Engineer: The target is a chalcone isomerase domain-containing protein from Emiliania huxleyi: MGGGTRYKYGAVKVYAVGVYLDSGGVATLKRSGKRGQALFDAVSGSRTAKTLLLRFHRSVGGKAVVDALRDALKGVSKPLVERFEAALKAVLGESVARGAQLYLTCKADSLYVSDAAAPGQTVGGKGLCLALFGVYLGKQPVSQAVKDGFEAGFAALAA

The starting design is a 66-residue minibinder: SLEELVEYLQENFKKFNEENGLKYTYSRKFFEELAKDFLAAAKKLGAKHAFFVFIAAIFGDEEEEQ

Co-folded model of the target and the binder:
Amino acid sequence: MGGGTRYKYGAVKVYAVGVYLDSGGVATLKRSGKRGQALFDAVSGSRTAKTLLLRFHRSVGGKAVVDALRDALKGVSKPLVERFEAALKAVLGESVARGAQLYLTCKADSLYVSDAAAPGQTVGGKGLCLALFGVYLGKQPVSQAVKDGFEAGFAALAA
Amino acid sequence: SLEELVEYLQENFKKFNEENGLKYTYSRKFFEELAKDFLAAAKKLGAKHAFFVFIAAIFGDEEEEQ
């Protein structure tokens, strides 16, 4: 209660998120017939390649991005969170320009972090990728409208 | 199509504003640029990737410009 709610109302910086799934992974998910939270959990737990692309609409401090992503993670060990944090700092630097793109690519238990302009960083560890995708597709997402939109878009691809 | 993605992004942003009690607005050009970036990324990742786009917030702890 309190501080977290205040930040939701006071947030002035936004990014858009693209979720990119390997076509083999999509086919498997479609065959499963899963919908709703079961679908979201299956995506989050998938071991095939999947990418979150964060595309920023405004210039923002690199520390603010790192802190926001770090604070959104749940159920990840402290040492692994610290390695994730370090990888983000290495990629983002002091500031993130308007239009910048942050690629977060997961395969199995490995996370590749890149802004496409600098050498990427790799972070390995159980649970990191699951928690990261859970920020958007978990039971307590940053926005329920986001989850609703994802499900509708996925269903549209079912053909 | 680019136009369909632009309209989707505008709708998604409107829902995001409503959920969070926000009243931010952006031009159609803003959403066009955003959509182009997501489509360009799709080409980099290959034609075999499915794409889902939505807007989320990052909380800043510094002053913001209008």
């Amino acid at each position: 209660m309190g501080g977290g709610t205040r930040y939701k109302y006071g947030a002035v910086k936004v990014y858009a998120v693209g979720v990119y799934l390997d076509s083999g992974g999509v086919a498997t998910l479609k065959r499963s017939g899963k919908r709703g939270q079961a679908l979201f959990d299956a995506v989050s737990g998938s071991r095939t390649a999947k990418t979150l692309l964060l595309r920023f609409h405004r210039s923002v401090g690199g520390k603010a991005v790192v802190d926001a992503l770090r604070d959104a993670l749940k159920g990840v060990s402290k040492p692994l969170v610290e390695r994730f944090e370090a990888a983000l700092k290495a990629v983002l630097g002091e500031s993130v320009a308007r239009g910048a793109q942050l690629y977060l690519t997961c395969k199995a238990d490995s996370l590749y972090v890149s802004d496409a302009a600098a050498p990427g960083q790799t972070v390995g560890g159980k649970g990191l990728c699951l928690a990261l995708f859970g920020v958007y597709l978990g039971k307590q997402p940053v926005s329920q409208a986001v989850k609703d939109g994802f499900e509708a878009g996925f269903a549209a691809l079912a053909a | 199509s680019l136009e369909e993605l632009v309209e989707y992004l505008q709708e998604n942003f409107k829902k995001f504003n409503e959920e969070n009690g926000l009243k931010y607005t952006y031009s159609r050009k803003f959403f066009e640029e955003l959509a182009k970036d997501f489509l360009a990324a799709a080409k980099k990742l290959g034609a075999k990737h499915a794409f889902f786009v939505f807007i989320a917030a990052i909380f800043g702890d510094e002053e913001e410009e209008q």

Where does it sit?

Analyst: Its strand pairs with the target strand around Val17, Val19 and Leu21, beside a helix bearing Phe150 and Phe154. Its second helix covers target Tyr20 and Arg55. All structures and binding effects here are computed predictions, not measurements.

Engineer: Each mutant builds on the template, the best binder so far. How do you rate glutamate 19 to glutamine with isoleucine 58 to valine?

Analyst: Neutral, most likely, so the template stays. The pose shifts, with binder residue 19 losing its hydrogen bond to target Ala145 and residue 58 its backbone bond to target Lys13. A new backbone bond from binder His49 to target Leu21 may compensate.

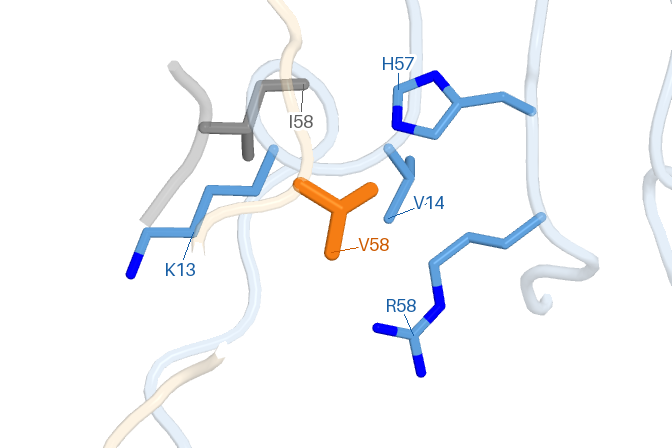
Isoleucine 58 to valine near target Lys13, Val14 and His57, with the old side chain gray, the new one orange and target residues blue. Throughout, dashed lines are the polar contacts of just the one model drawn; a bond that most other predictions lack is treated as absent in the text.

Engineer: How does binding shift, if at all, with glutamate 19 to leucine and leucine 45 to aspartate?

Analyst: Downward, in the prediction, and no reliable pose emerges. Leucine cannot make the glutamate's hydrogen bond to target Ala145, while aspartate puts a charge where Leu45 rests against target Tyr20 and Thr51. Either could be responsible.

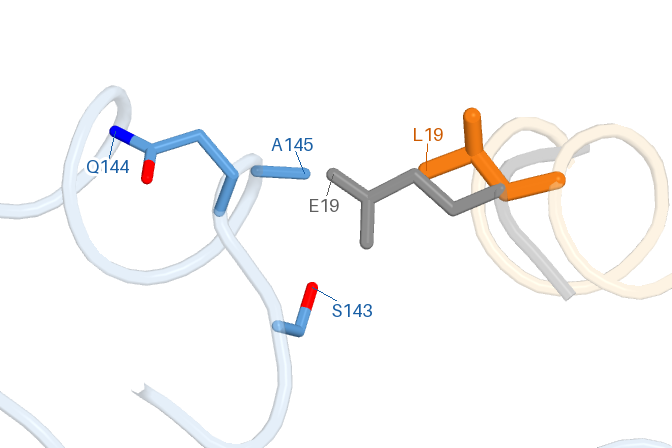
Glutamate 19 to leucine, laid onto the earlier pose near target Ser143, Gln144 and Ala145.

Engineer: Would swapping the template for valine 53 to methionine plus phenylalanine 59 to isoleucine improve our hit?

Analyst: No, the prediction is a lateral change. In a shifted pose, binder Met53 reaches target Phe150, Phe154 and Leu157, while Ile59 makes only glancing contact. Binder Phe52 loses its backbone bond to target Val19, perhaps cancelling the gain.

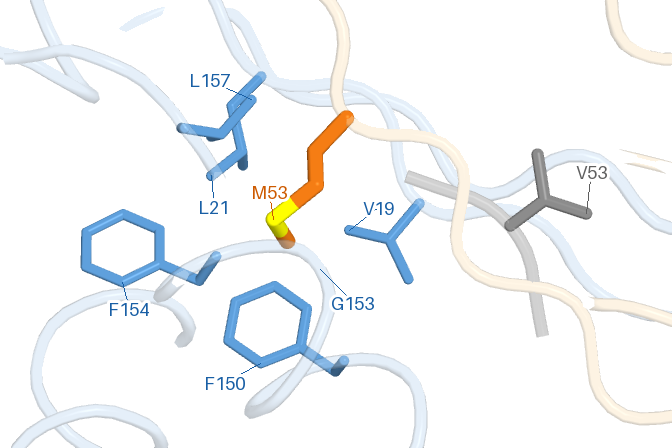
Valine 53 to methionine beside target Phe150, Phe154 and Leu157.

Engineer: Is the binder stronger with glutamate 4 to arginine, histidine 49 to methionine, alanine 50 to valine and phenylalanine 51 to valine?

Analyst: Yes, predicted stronger, and this becomes the template. The binder strand slides so that both new valines make backbone bonds to target Val19. Val50 nestles against target Leu21, Phe150, Phe154 and Leu157, and Val51 against Gly149 and Phe150. Met49 keeps contact with target Tyr20, and Arg4 has no steady partner. Valine favors strands and suits a greasy surface, though no mutation can be credited alone.

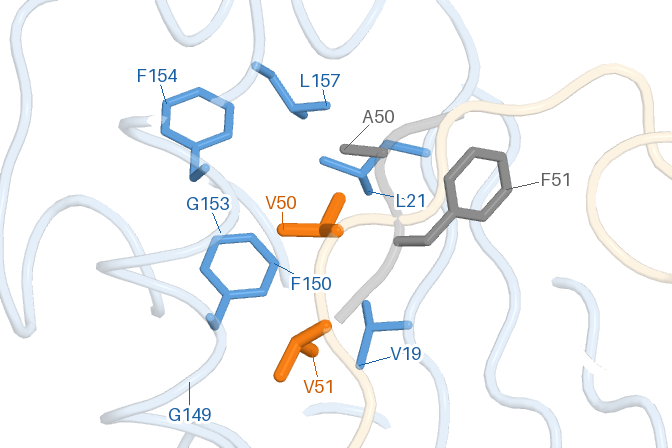
Alanine 50 to valine and phenylalanine 51 to valine among target Val19, Leu21, Phe150 and Phe154.

Engineer: Up, down or flat: binding after phenylalanine 38 to alanine and phenylalanine 52 to glutamine?

Analyst: Up, as modelled, and both carry forward. Binder residue 38 gives up broad contact with the target sheet but keeps its backbone bond to Tyr20. Gln52 hydrogen-bonds to the backbone of target Val17, which the phenylalanine only grazes. Removing two bulky rings may let the binder settle more comfortably.

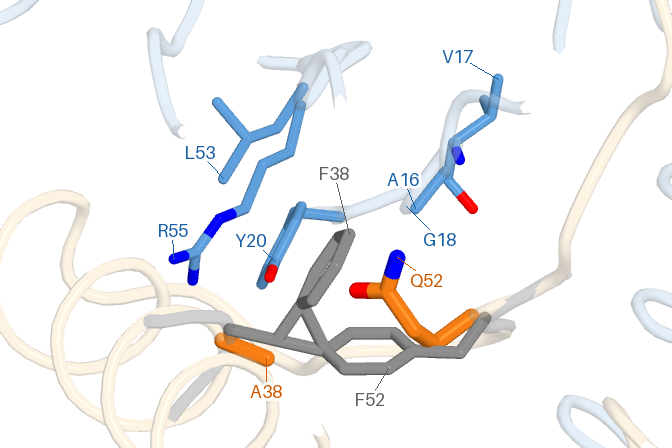
Phenylalanine 38 to alanine and phenylalanine 52 to glutamine over target Val17, Gly18 and Tyr20.

Engineer: Would phenylalanine 54 to glycine with glycine 60 to serine hurt the grip?

Analyst: Yes, it should weaken binding greatly. The binder loses a ring lying on target Val14 and Ala16, and the pose shifts. Glycine probably loosens the strand too. Binder Ser60 gains a backbone bond to target Ala11, apparently not enough.

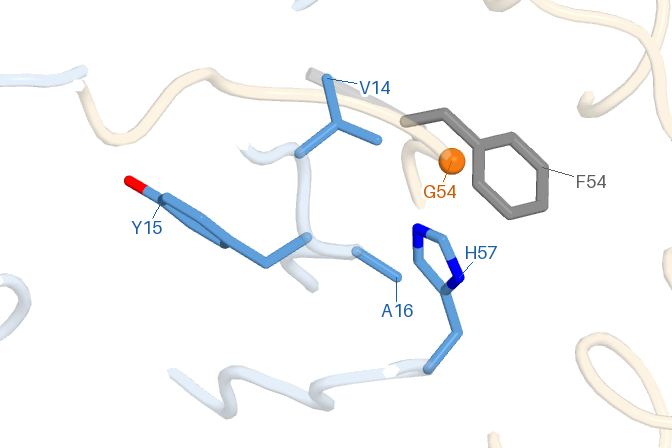
Phenylalanine 54 to glycine near target Val14, Tyr15 and Ala16.

Engineer: Rate alanine 41 to tyrosine with valine 50 to leucine.

Analyst: Very harmful, most likely. Binder Tyr41 trades target Tyr103 for Leu53 and a hydrogen bond to Gln101, while Leu50 keeps all the valine's partners. The contacts don't explain the drop, though either larger side chain might crowd the interface.

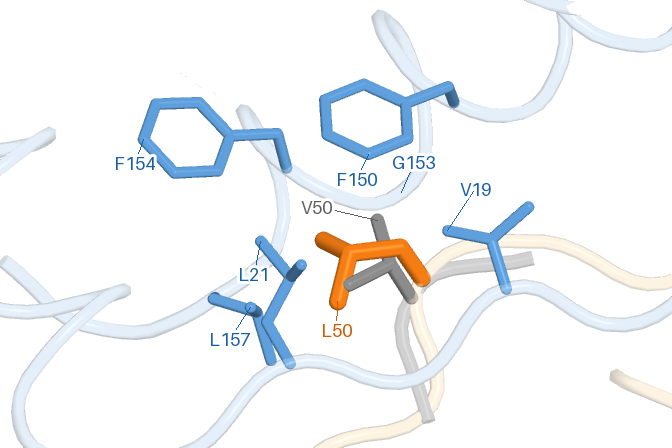
Valine 50 to leucine among target Leu21, Phe150, Phe154 and Leu157.

Engineer: What happens to binding with valine 50 to proline and isoleucine 55 to leucine?

Analyst: It shifts far downward in the prediction. Proline has no backbone NH for strand pairing, and binder residue 50 loses its bond to target Val19 and its hydrophobic seat. In the shifted pose, binder residue 55 gives up its backbone bond to target Tyr15 and its packing with Val17, Tyr136 and Ser143, meeting Val14 and Ala16 instead.

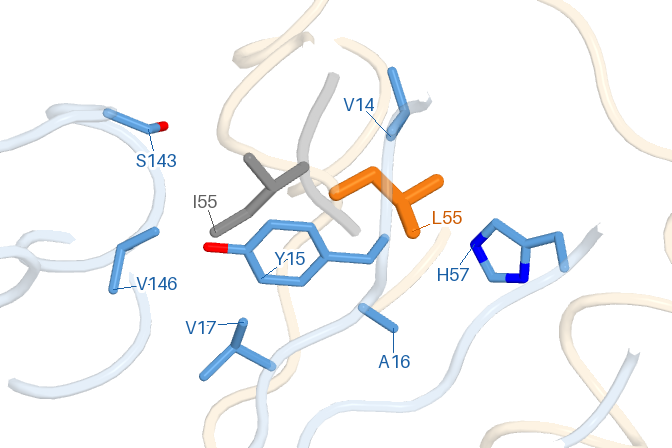
Isoleucine 55 to leucine near target Val14, Tyr15, Ala16 and Val17.

Engineer: Would valine 50 to methionine with glutamate 65 to glutamine improve on the template?

Analyst: No, a predicted setback. Binder Met50 keeps the valine's contacts and adds packing against target Val19, while residue 65 has no steady partner either way. The contacts offer no clear cause, but a long, flexible side chain may brace the strand less well than valine.

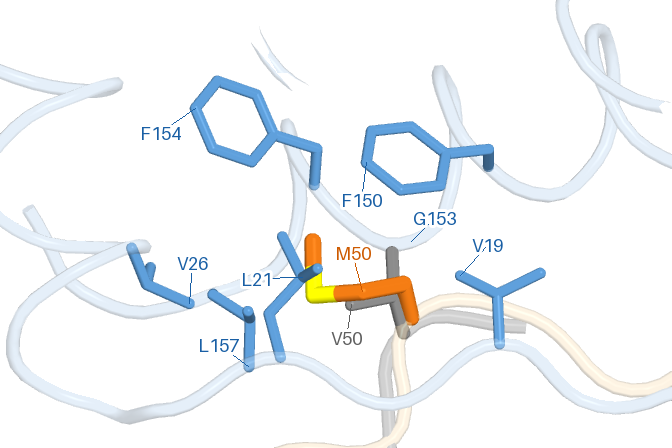
Valine 50 to methionine beside target Val19, Leu21, Phe150 and Phe154.

Engineer: Is a mutant with alanine 38 to phenylalanine and valine 50 to asparagine stronger than the template?

Analyst: No, predicted weaker. Binder Phe38 regains contact with the target sheet, but the pose shifts and Asn50 retains only target Leu157, losing the backbone bond to Val19. A polar amide is presumably a poor match for that hydrophobic patch.

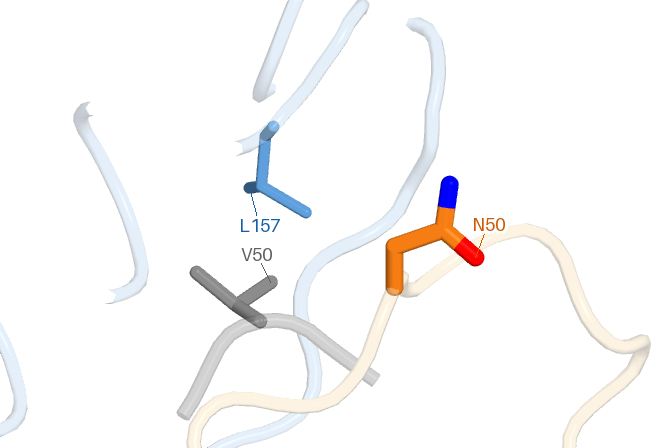
Valine 50 to asparagine next to target Leu157.

Engineer: Up, down or flat after alanine 42 to serine, alanine 47 to glycine, valine 51 to threonine and phenylalanine 54 to glutamate?

Analyst: Sharply down, as computed. Binder Thr51 and Glu54 add hydrogen bonds to target Gly149 and His57, respectively. However, Glu54 loses target Val14, Ser42 eases off target Tyr20, and Gly47 stays at the margin. The new bonds may not repay the cost of burying polar groups, though the blame can't be divided.

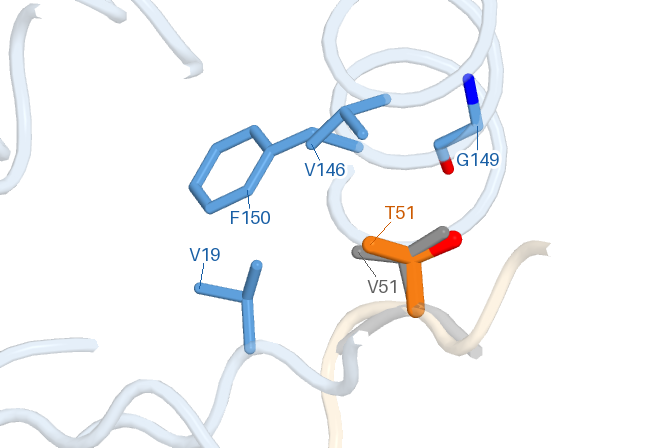
Valine 51 to threonine near target Val19, Gly149 and Phe150.

Engineer: Would lysine 48 to alanine with methionine 49 to leucine hurt the grip?

Analyst: No, binding should hold steady, and the template is unchanged. Binder Ala48 loses target Ser23 and Val26 but keeps Leu157 and the backbone bond to Leu21. Leu49 covers target Tyr20 as methionine does. These side chains seem to have some latitude.

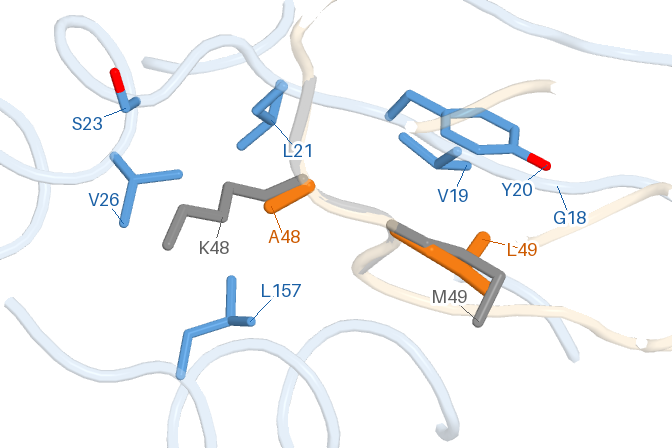
Lysine 48 to alanine and methionine 49 to leucine near target Tyr20, Leu21 and Ser23.

Engineer: How do you rate tyrosine 26 to asparagine with leucine 45 to phenylalanine?

Analyst: Most likely very harmful. Binder residue 26 only brushes target His57 in either form. Leu45 fits among target Tyr20, Thr51 and Tyr103, whereas Phe45 keeps only Tyr103 as the pose shifts. The ring may be the wrong shape, or losing Tyr26 may unsettle the binder's fold.

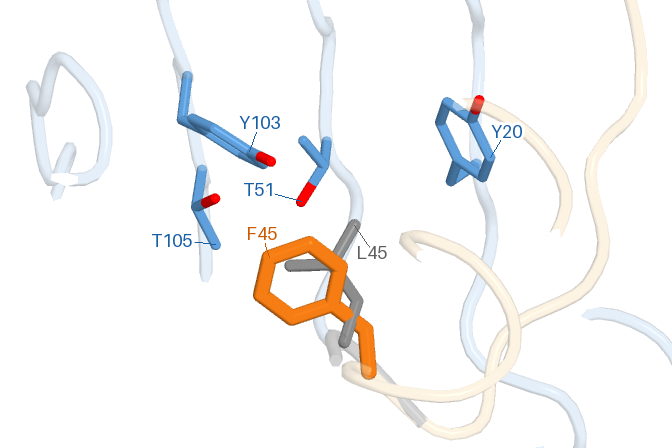
Leucine 45 to phenylalanine near target Tyr20, Thr51 and Tyr103.

Engineer: Does binding shift with alanine 47 to glutamine and glutamate 62 to proline?

Analyst: No real shift is expected, so neither is kept. Binder Gln47 reaches target Tyr20, Leu21 and Ala49 and hydrogen-bonds to Thr51. Pro62 finds target Tyr7, Gly10 and Ala11. Binder Gln52 meanwhile loses its bond to target Val17, and the extra loop contacts bring no evident net gain.

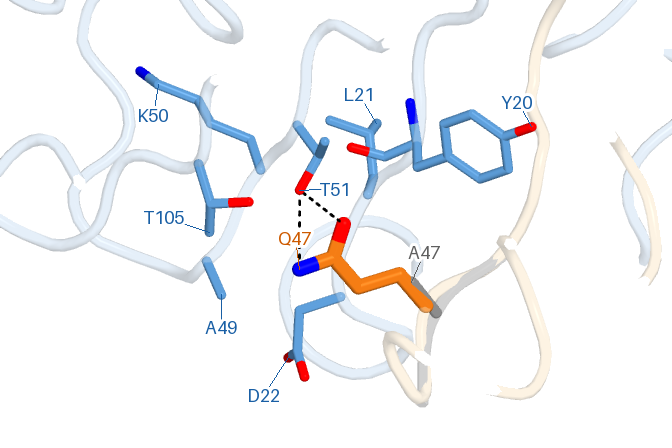
Alanine 47 to glutamine beside target Tyr20, Leu21, Ala49 and Thr51.

Engineer: Would glutamate 63 to glutamine with glutamate 65 to tyrosine improve our hit?

Analyst: Yes, a predicted improvement, and it becomes the template. Binder Gln63 has no steady contact, and Tyr65 merely skims target Gly4, Thr5, Lys8 and Tyr9. Binder Gln52 trades its bond to target Val17 for packing against Gly18. That explains little, though trimming the tail's negative charge might help.

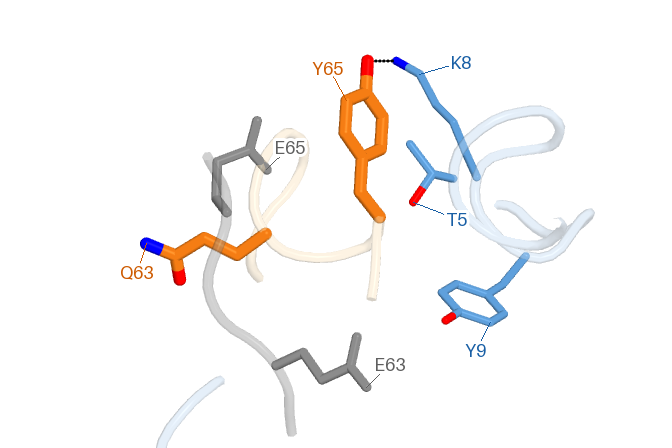
Glutamate 65 to tyrosine and glutamate 63 to glutamine, with target Thr5, Lys8 and Tyr9.

Engineer: Is the binder stronger with leucine 22 to histidine, alanine 38 to arginine, valine 50 to arginine and isoleucine 58 to leucine?

Analyst: No, predicted far weaker, and in a different pose. Binder Arg50 abandons the hydrophobic patch and the bond to target Val19 for Ser23, plausibly because its charge resists burial. Arg38 and Leu58 bond to the target backbone at Ala16 and Tyr15, respectively, while His22 finds no lasting partner.

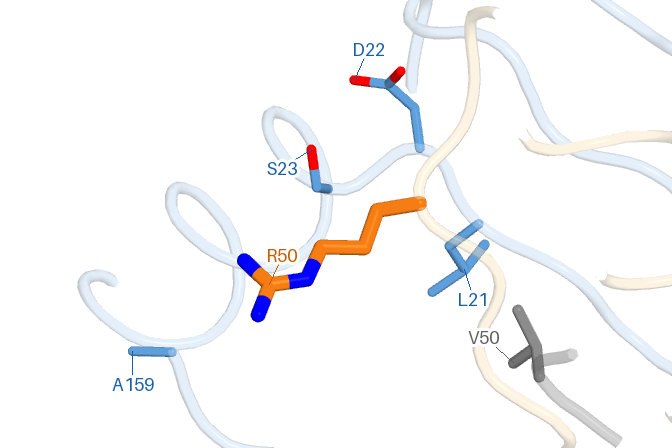
Valine 50 to arginine near target Leu21, Asp22 and Ser23.

Engineer: Up, down or flat after alanine 38 to phenylalanine and glycine 60 to serine?

Analyst: Down, in the model. Binder Phe38 again covers target Ala16, Val17, Gly18 and Leu53, while Ser60 hardly engages. Binder Asp37 loses its hydrogen bond to target Gln101. The ring may prop the helix out of position, though the serine could also contribute.

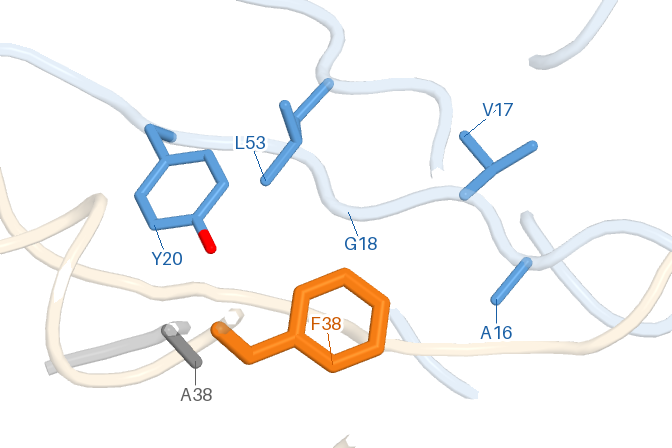
Alanine 38 to phenylalanine over target Ala16, Val17, Gly18 and Leu53.

Engineer: Would phenylalanine 54 to glycine with isoleucine 58 to phenylalanine hurt the grip?

Analyst: Yes, a large weakening is expected. Binder residue 54 loses its packing against target Val14, Ala16 and His57, the pose shifts, and Phe58 only grazes target Ala11 and Val12. Both Gly54 mutants fare badly, which suggests that the ring matters, though neither isolates it.

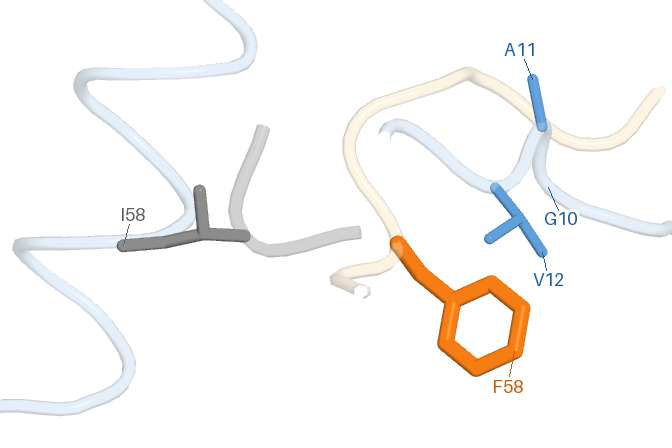
Isoleucine 58 to phenylalanine near target Gly10, Ala11 and Val12.

Engineer: Which design comes out best?

Analyst: The template carrying Arg4, Ala38, Met49, Val50, Val51, Gln52, Gln63 and Tyr65, with a confidently modelled interface and far better predicted binding than the start: SLERLVEYLQENFKKFNEENGLKYTYSRKFFEELAKDALAAAKKLGAKMVVQVFIAAIFGDEQEYQ

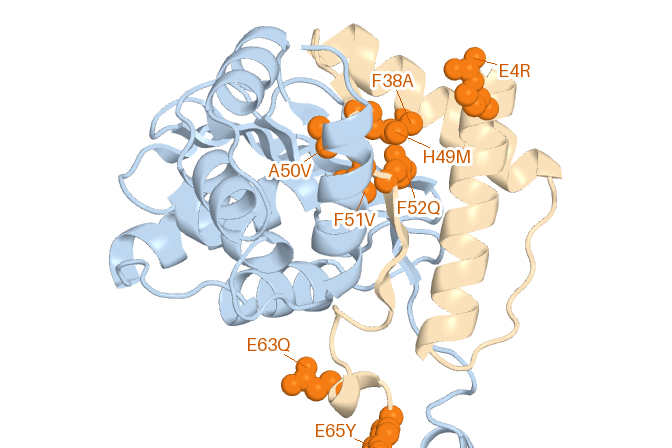
The final complex, target pale blue and binder pale orange, with side chains that differ from the start as orange spheres.

Engineer: So what does this target want from a binder?

Analyst: The predictions favor a strand whose backbone pairs along target Tyr15 to Leu21, with compact, branched hydrophobic side chains. That means binder Val50 against target Leu21, Phe150, Phe154 and Leu157, Val51 against Gly149 and Phe150, and Ile55 against Tyr15 and Tyr136. They also favor a ring at binder position 54 over target Val14 and Ala16. On the binder helix, they favor small residues at 38 and 41 and leucine at 45, around target Tyr20.

Binder positions 47 to 49 look more tolerant, and a less acidic tail may help. The predictions argue against proline or glycine in the strand's core, polar or longer residues at 50, and bulk at 38. Since the mutations come in groups, each of these preferences is an inference.